Side-chain swaps in a minibinder against a SpoIIAA-like protein

The target was a SpoIIAA-like protein from Bacillaceae.

Target sequence: MLKKLNSSEANILEYEVTDGMSKAENDMLLRDLTQTMDKFGKVKLLVKLNDISVTEMEGFKERYIFAKEHLDKISKYAIVTDMKVAEAIQKVIDPITEMELKTFPPERENEARQWLR

Starting binder: SSYKKELIKLLKRYIKDLDKLIDLIDEILKEGDGDEMDKKLKKLKKNAEKLRKALEKILKLVENSPDSEEYKEIKDKIKEAYKAIAAKVLTFF

Structure prediction before any mutation:
């Protein structure tokens, strides 16, 4: 289930994902990103993951292609997730993308929101 | 208490998830242009295949073995390895 958070505003889009997302939810996410990019040029993204699976099954291919086509339009990406996963992502962040990616455990979710502002 | 039953359930779920991930990556790369992002995705596939193969070997051994408290530690190590793959997937969006 994908839920758009009420803290979303302007060029900042914030979502919570629980147990993956449906095709319709994935389509809505990509539509929101496209509309925000069209209006503001770049987008800042926060995704809160309450459950972790290696396969975010619905729409991974579409999201990968979208990211590849819009690589320069996502300026900041905050991932809020379990501390061990957040640390693992932090260790493998690749410096060759222009997108700033940071990870935060759930108890530091407000720090992620401040970082995006 | 059944450490064996819990470990088998986890192994089967992770193998299924890794198979789906590998299939999705194959679909993406089939039409890819071989850029740096695709090269990172190929590396993720290789790591997923290695983990999948290791989990399958462990599953076969556990299925043919008696229950043991050692399976608790093996389960934790498998979760750590799975989380490493999940972390790399999340960096692609």
């Amino acid at each position: 289930m994908l839920k758009k958070l009420n803290s979303s505003e302007a060029n900042i889009l914030e979502y919570e994902v629980t147990d993956g997302m449906s095709k319709a939810e994935n389509d809505m996410l990509l539509r929101d990103l496209t509309q925000t990019m069209d209006k503001f040029g770049k987008v800042k993204l926060l995704v809160k993951l309450n459950d972790i699976s290696v396969t975010e099954m619905e729409g991974f291919k579409e999201r990968y292609i979208f990211a590849k086509e819009h690589l320069d339009k996502i300026s900041k990406y905050a991932i809020v997730t379990d501390m061990k996963v957040a640390e693992a992502i932090q260790k493998v962040i690749d410096p060759i993308t222009e997108m700033e990616l940071k990870t935060f455990p759930p108890e530091r979710e407000n720090e992620a929101r401040q970082w995006l502002r | 208490s059944s450490y064996k039953k819990e470990l088998i359930k986890l192994l089967k779920r992770y193998i299924k998830d890794l198979d789906k991930l590998i299939d999705l990556i194959d679909e993406i790369l089939k039409e890819g242009d071989g850029d740096e992002m695709d090269k990172k995705l190929k590396k993720l596939k290789k790591n997923a295949e290695k983990l999948r193969k290791a989990l399958e070997k462990i599953l076969k051994l556990v299925e043919n073995s008696p229950d043991s408290e050692e399976y608790k530690e093996i389960k934790d190590k498998i979760k750590e390895a799975y989380k490493a793959i999940a972390a790399k997937v999340l960096t692609f969006f």

No experiment stands behind these structures or outcomes; all are computed predictions.

The first trial swapped L to Y at position 90, in the binder's third helix, where leucine had rested against target L49. The swap was predicted to improve binding, and this design became the reference, the best so far and the base for further swaps. Tyrosine kept L49, reached target V17, M21 and I52, and made a backbone hydrogen bond to target Y77. The larger ring likely filled this hydrophobic pocket more completely.

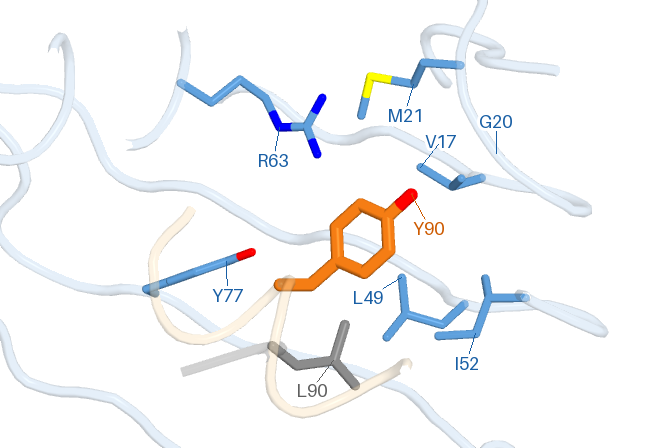
L to Y at position 90, with the old side chain gray, the new one orange, and target residues including V17, M21, L49 and I52 blue. Each close-up shows one of several predicted models, with close polar atoms joined by dashes; some don't hold up in repeat predictions, and the text doesn't count them.

Trial 2 combined I to F at position 85, Y to L at 90 and T to A at 91. Binder I85 had grazed target V54, Y90 had filled the pocket, and T91 had touched target I79. The variant was predicted to bind less strongly and was dropped. Phenylalanine found no steady partner, leucine lost target M21 and Y77, and alanine made only faint contacts, suggesting looser packing along the third helix.

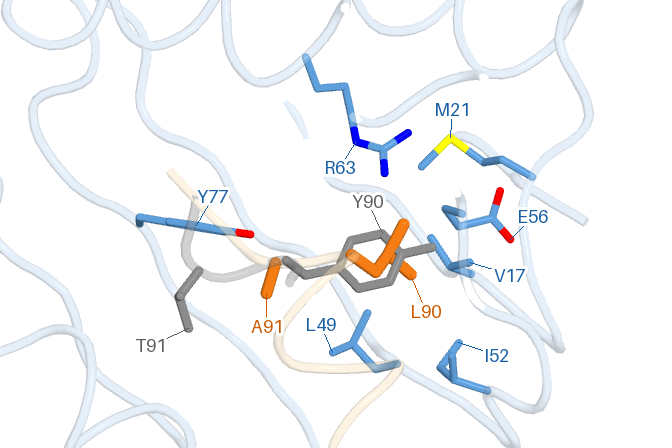
Y to L at position 90 and T to A at 91, near target V17, M21, L49 and Y77.

Trial 3 swapped E to Q at position 80, a third-helix site salt-bridged to target K84. This was predicted to leave an equally good binder, so the reference stood. Glutamine still lay against K84 without the charge pair, which apparently contributed little.

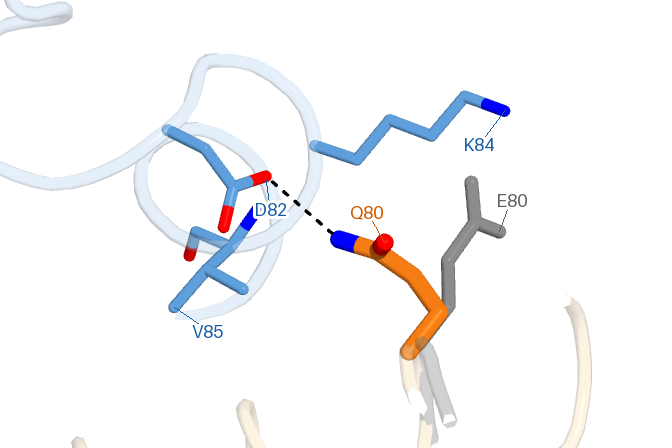
E to Q at position 80, beside target D82, K84 and V85.

Trial 4 paired Y to S at pocket position 90 with F to Q at 93, the binder's last residue, which had lain against target R63, F66, A67 and I74. The pair was predicted to impair binding severely and was discarded. Serine only brushed target L49 and Y77, while glutamine met target F60 and hydrogen-bonded to R63. These smaller polar groups presumably could not replace two buried rings.

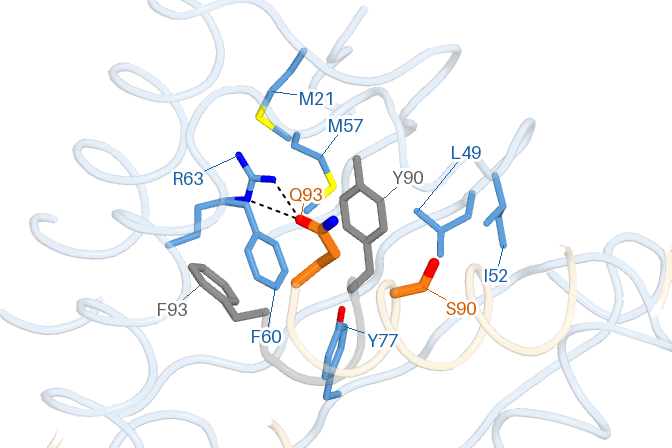
F to Q at position 93 and Y to S at 90, among target M21, L49, F60 and R63.

Trial 5 swapped K to R at position 20, a first-helix site with no lasting target contact. The variant was expected to bind about as strongly and was not kept. Arginine merely grazed target T55, consistent with a conservative change at the rim.

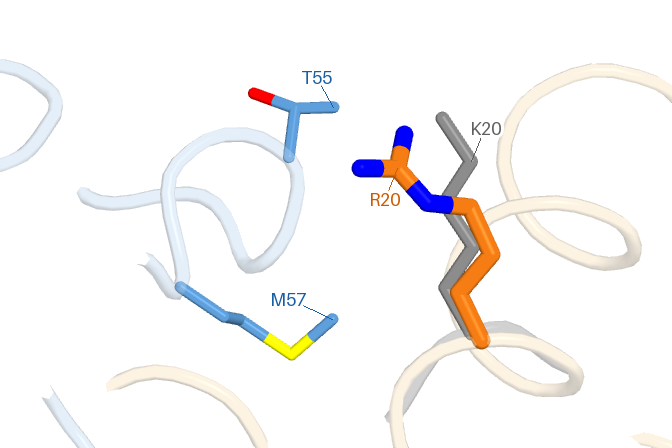
K to R at position 20, near target T55 and M57.

Trial 6 introduced K to Q at position 40, in the second helix, and K to P at 88, late in the third. The lysines had touched target D94 and V92, respectively. The swaps were predicted to give a stronger binder, which became the reference. Glutamine lay against target V92, P95 and I96, and proline kept V92. Removing two charges beside this nonpolar patch may have helped, though neither swap was tested alone.

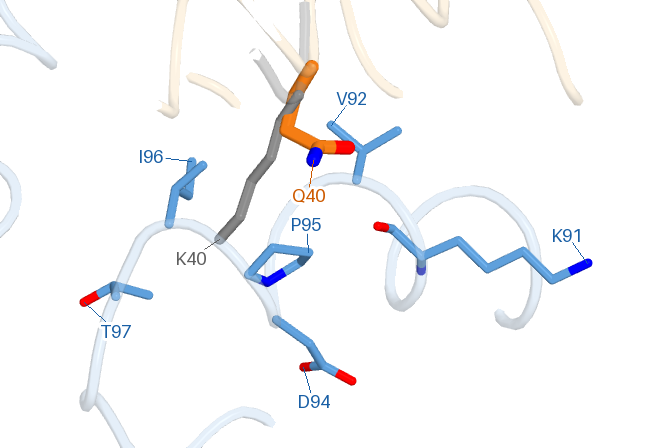
K to Q at position 40, beside target V92, D94, P95 and I96.

Trial 7 combined L to R at position 24 with Y to S at 90. The first-helix leucine had touched target M57 and F60, while the pocket tyrosine now also hydrogen-bonded to the target backbone at S53 and E56. The pair greatly impaired predicted binding and was rejected. Arginine traded its predecessor's packing for a salt bridge to target E58, and serine barely reached the pocket walls. One new charge pair seemingly could not repay those losses.

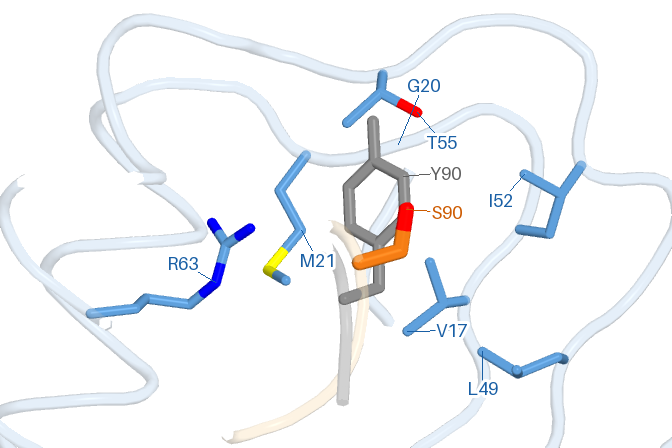
Y to S at position 90, among target V17, G20, M21 and I52.

Trial 8 swapped T to A at position 91 and F to G at 92. Threonine had touched target I79 and I89, and phenylalanine, in the binder's tail, target F60, Y64, V92 and I96. The variant was predicted to bind far less strongly and was set aside. Alanine retained I79 and a backbone bond to target Y77, but glycine only skimmed target I93. The missing ring and a floppier tail were plausible causes.

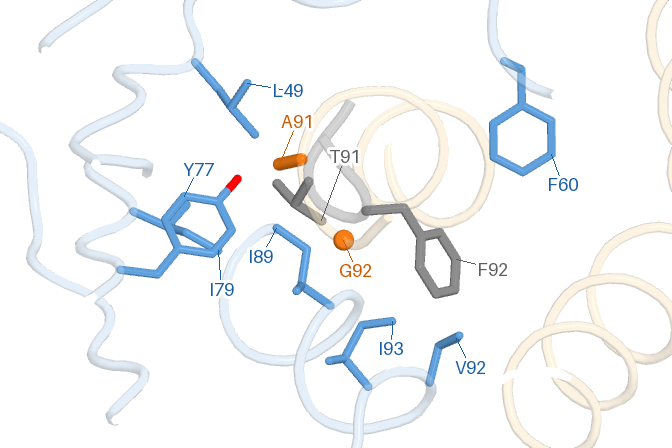
T to A at position 91 and F to G at 92, near target F60, Y77, I79 and V92.

Trial 9 swapped D to N at position 35, E to D at 80 and Y to R at 82. Binder D35, in the first loop, had paired with target K68, and E80 with target K84; the tyrosine had covered target S53 and V54 and bonded to the latter's backbone. The result was predicted to be a weaker binder, and the reference stayed. Both salt bridges disappeared and arginine held only S53. Since trial 3 had found the K84 bridge dispensable, the other losses perhaps mattered more.

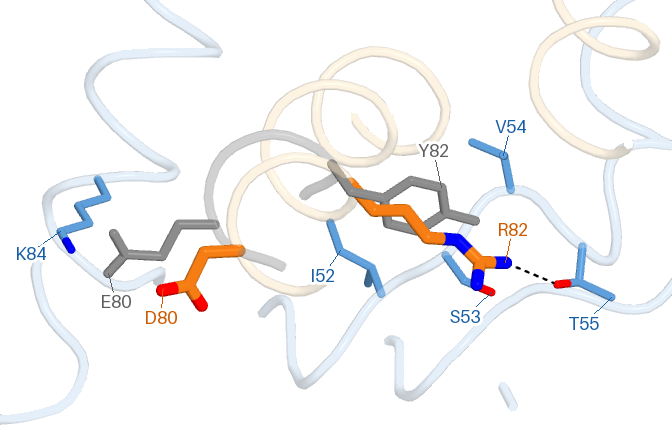
Y to R at position 82 and E to D at 80, beside target S53, V54 and K84.

Trial 10 combined Q to K at position 40, K to E at 42 and E to Q at 80. Position 40 had touched target V92, P95 and I96, position 42 nothing steadily, and position 80 target K84. Together the swaps made little difference to predicted binding, and none was kept. Lysine retained V92 and I96, glutamate found no partner, and glutamine hydrogen-bonded to target D82. This tolerance of lysine hinted that the proline had mattered in trial 6.

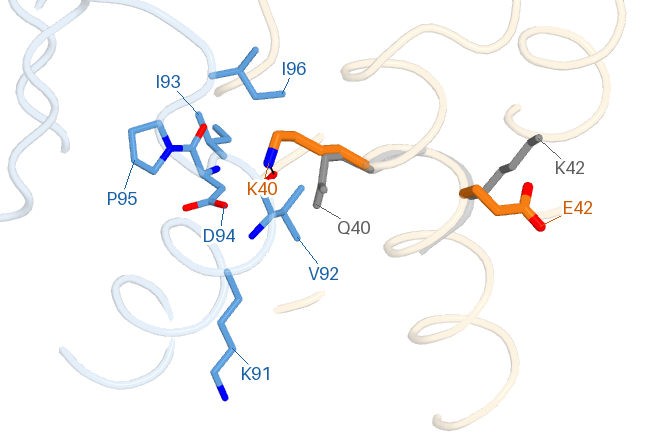
Q to K at position 40 and K to E at 42, near target V92, P95 and I96.

Trial 11 swapped E to G at position 31, where the end of the first helix had formed a salt bridge with target K61. The variant was computed to bind about as strongly, leaving the reference unchanged. Glycine made no stable contact, so this bridge also appeared expendable, as solvent-exposed ones often are.

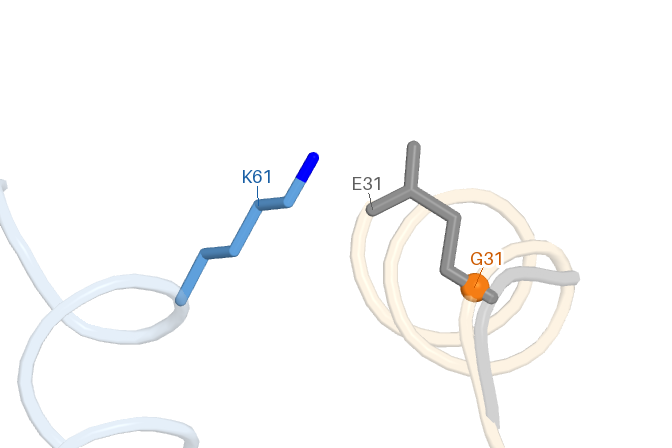
E to G at position 31, beside target K61.

Trial 12 swapped D to Y at position 35, Y to W at 82 and V to A at 89. On the target, aspartate had paired with K68, tyrosine had covered S53 and V54, and valine had touched V54 and F60. The swaps were predicted to leave a much weaker binder and were abandoned. The K68 bridge vanished, tryptophan engaged only S53, and alanine only F60. Uncovering V54 likely contributed, echoing trial 9.

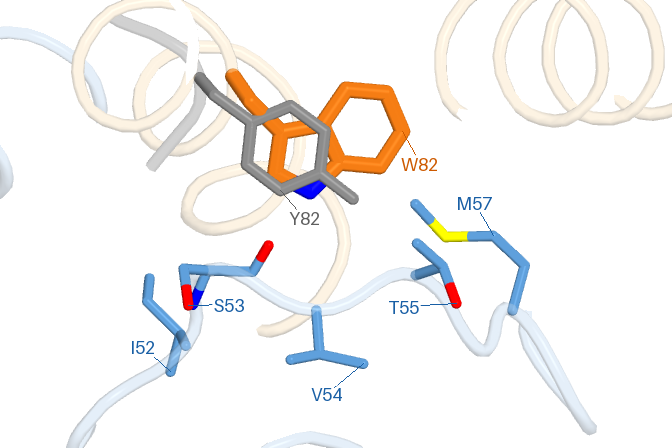
Y to W at position 82, near target I52, S53 and V54.

Trial 13 paired D to W at position 38 with A to K at 87. The second-helix aspartate had hydrogen-bonded to target Y64 and paired with K68, and the alanine had touched target I89. The pair was predicted to impair binding severely and was not retained. Tryptophan only grazed Y64, while lysine reached target L49, I52, T81, M83 and V85. Losing a polar anchor, pushing a charge among largely nonpolar residues, or both could have been responsible.

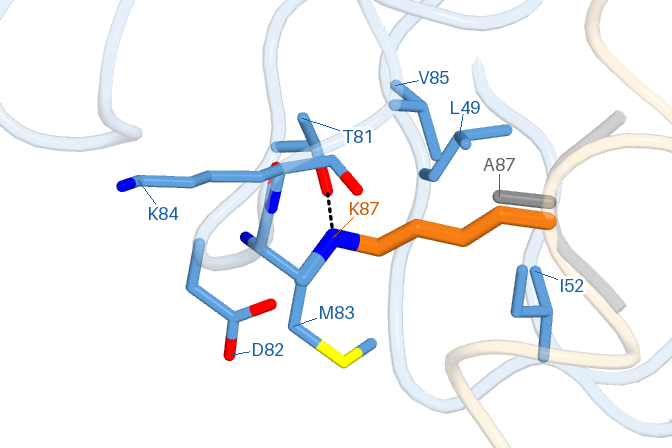
A to K at position 87, among target L49, I52, T81, M83 and V85.

Trial 14 swapped L to K at position 24, L to F at 41 and F to M at 92. All three old residues had touched target F60, and the latter two also target Y64. The variant was predicted to bind more strongly and became the reference. Lysine preserved the packing against target M57 and F60, the new second-helix phenylalanine covered target F60, Y64 and V92, and methionine moved to target A67 and L71. The ring at 41 seemingly took over the old ring's role, freeing position 92 to reach further, although no swap was isolated.

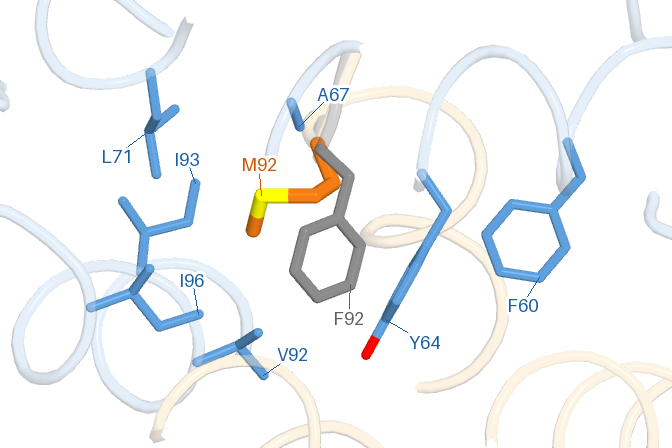
F to M at position 92, among target F60, Y64, A67 and L71.

Trial 15 combined M to Y at position 37, A to I at 84 and F to L at 93. On the target, methionine had touched Y64, A67, K68 and I96, alanine V85, and phenylalanine a pocket including L33, L45, F66 and L71. A much weaker binder was predicted, and the reference stood. Tyrosine and isoleucine kept the old neighbours, but backbone bonds to Y64 were lost, and leucine fell short of L45 and L71. An underfilled pocket was one likely cause.

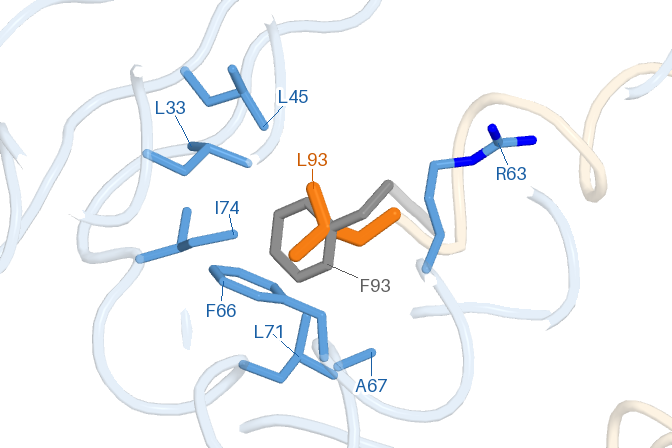
F to L at position 93, among target L33, L45, F66 and L71.

Trial 16 paired K to R at position 20, by now bonded to the backbone of target T55, with A to E at 86, which had sat against target I52 and V54. The pair greatly impaired modelled binding and was dropped. Arginine only brushed T55, and glutamate left the hydrophobic pair to bond with T55. As arginine had been harmless in an earlier reference, the likelier cause was a large charged group in a snug nonpolar site.

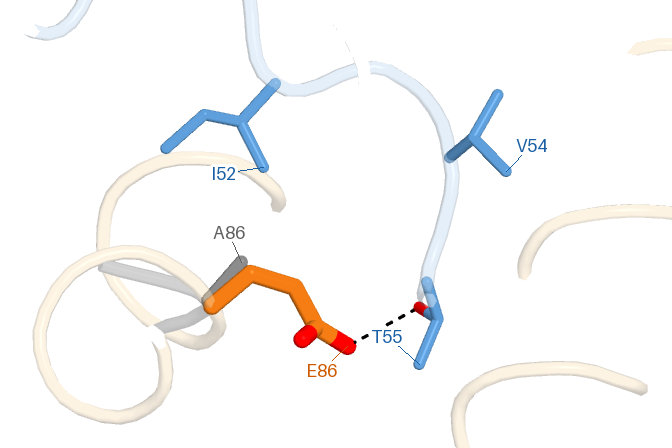
A to E at position 86, beside target I52, V54 and T55.

Trial 17 swapped E to R at position 27, which had grazed target K61, and Y to N at 90, which had contacted target V17, G20, M21 and I52. The variant was predicted to bind far less strongly and was rejected. The binder shifted on the target, arginine found no partner, and asparagine lost G20, M21 and the bond to target E56. Once more, a smaller residue seemed unable to replace the tyrosine.

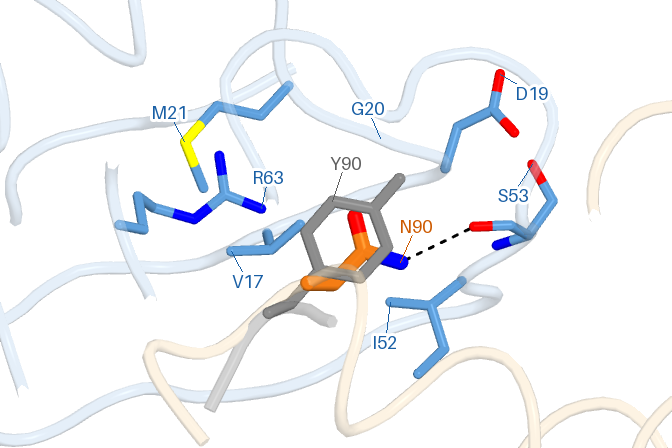
Y to N at position 90, among target V17, G20, M21 and I52.

The best design came from trial 14 and was predicted to bind far better than the start. It carried L to K at position 24, K to Q at 40, L to F at 41, K to P at 88, L to Y at 90 and F to M at 92.

Final binder: SSYKKELIKLLKRYIKDLDKLIDKIDEILKEGDGDEMDKQFKKLKKNAEKLRKALEKILKLVENSPDSEEYKEIKDKIKEAYKAIAAPVYTMF

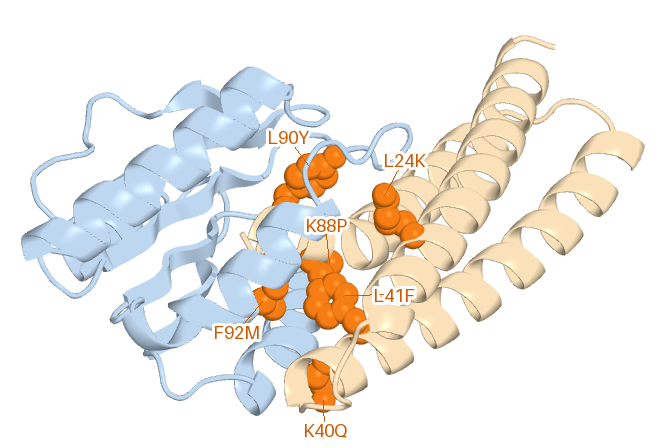
The final complex, with the target pale blue, the binder pale orange and the side chains that differ from the start as orange spheres.

Overall, the predictions favored a binder whose C-terminal end filled the target's hydrophobic pockets. Tyrosine at position 90, offering both bulk and hydrogen bonding, was the only gain traced to a single swap. Combined swaps supported phenylalanine at 93, methionine at 92 alongside phenylalanine at 41, and proline at 88 with glutamine or lysine at 40. They also favored keeping alanine at 86 and 87, binder Y82 and V89 around target V54, and binder M37 and D38 against target Y64 and K68. Peripheral positions 20, 31 and 80 tolerated the single swaps tried. The designs to avoid were those that shrank or removed the large side chains at 90, 92 or 93, put charges at 86 or 87, or gave up the contacts of positions 38 and 82.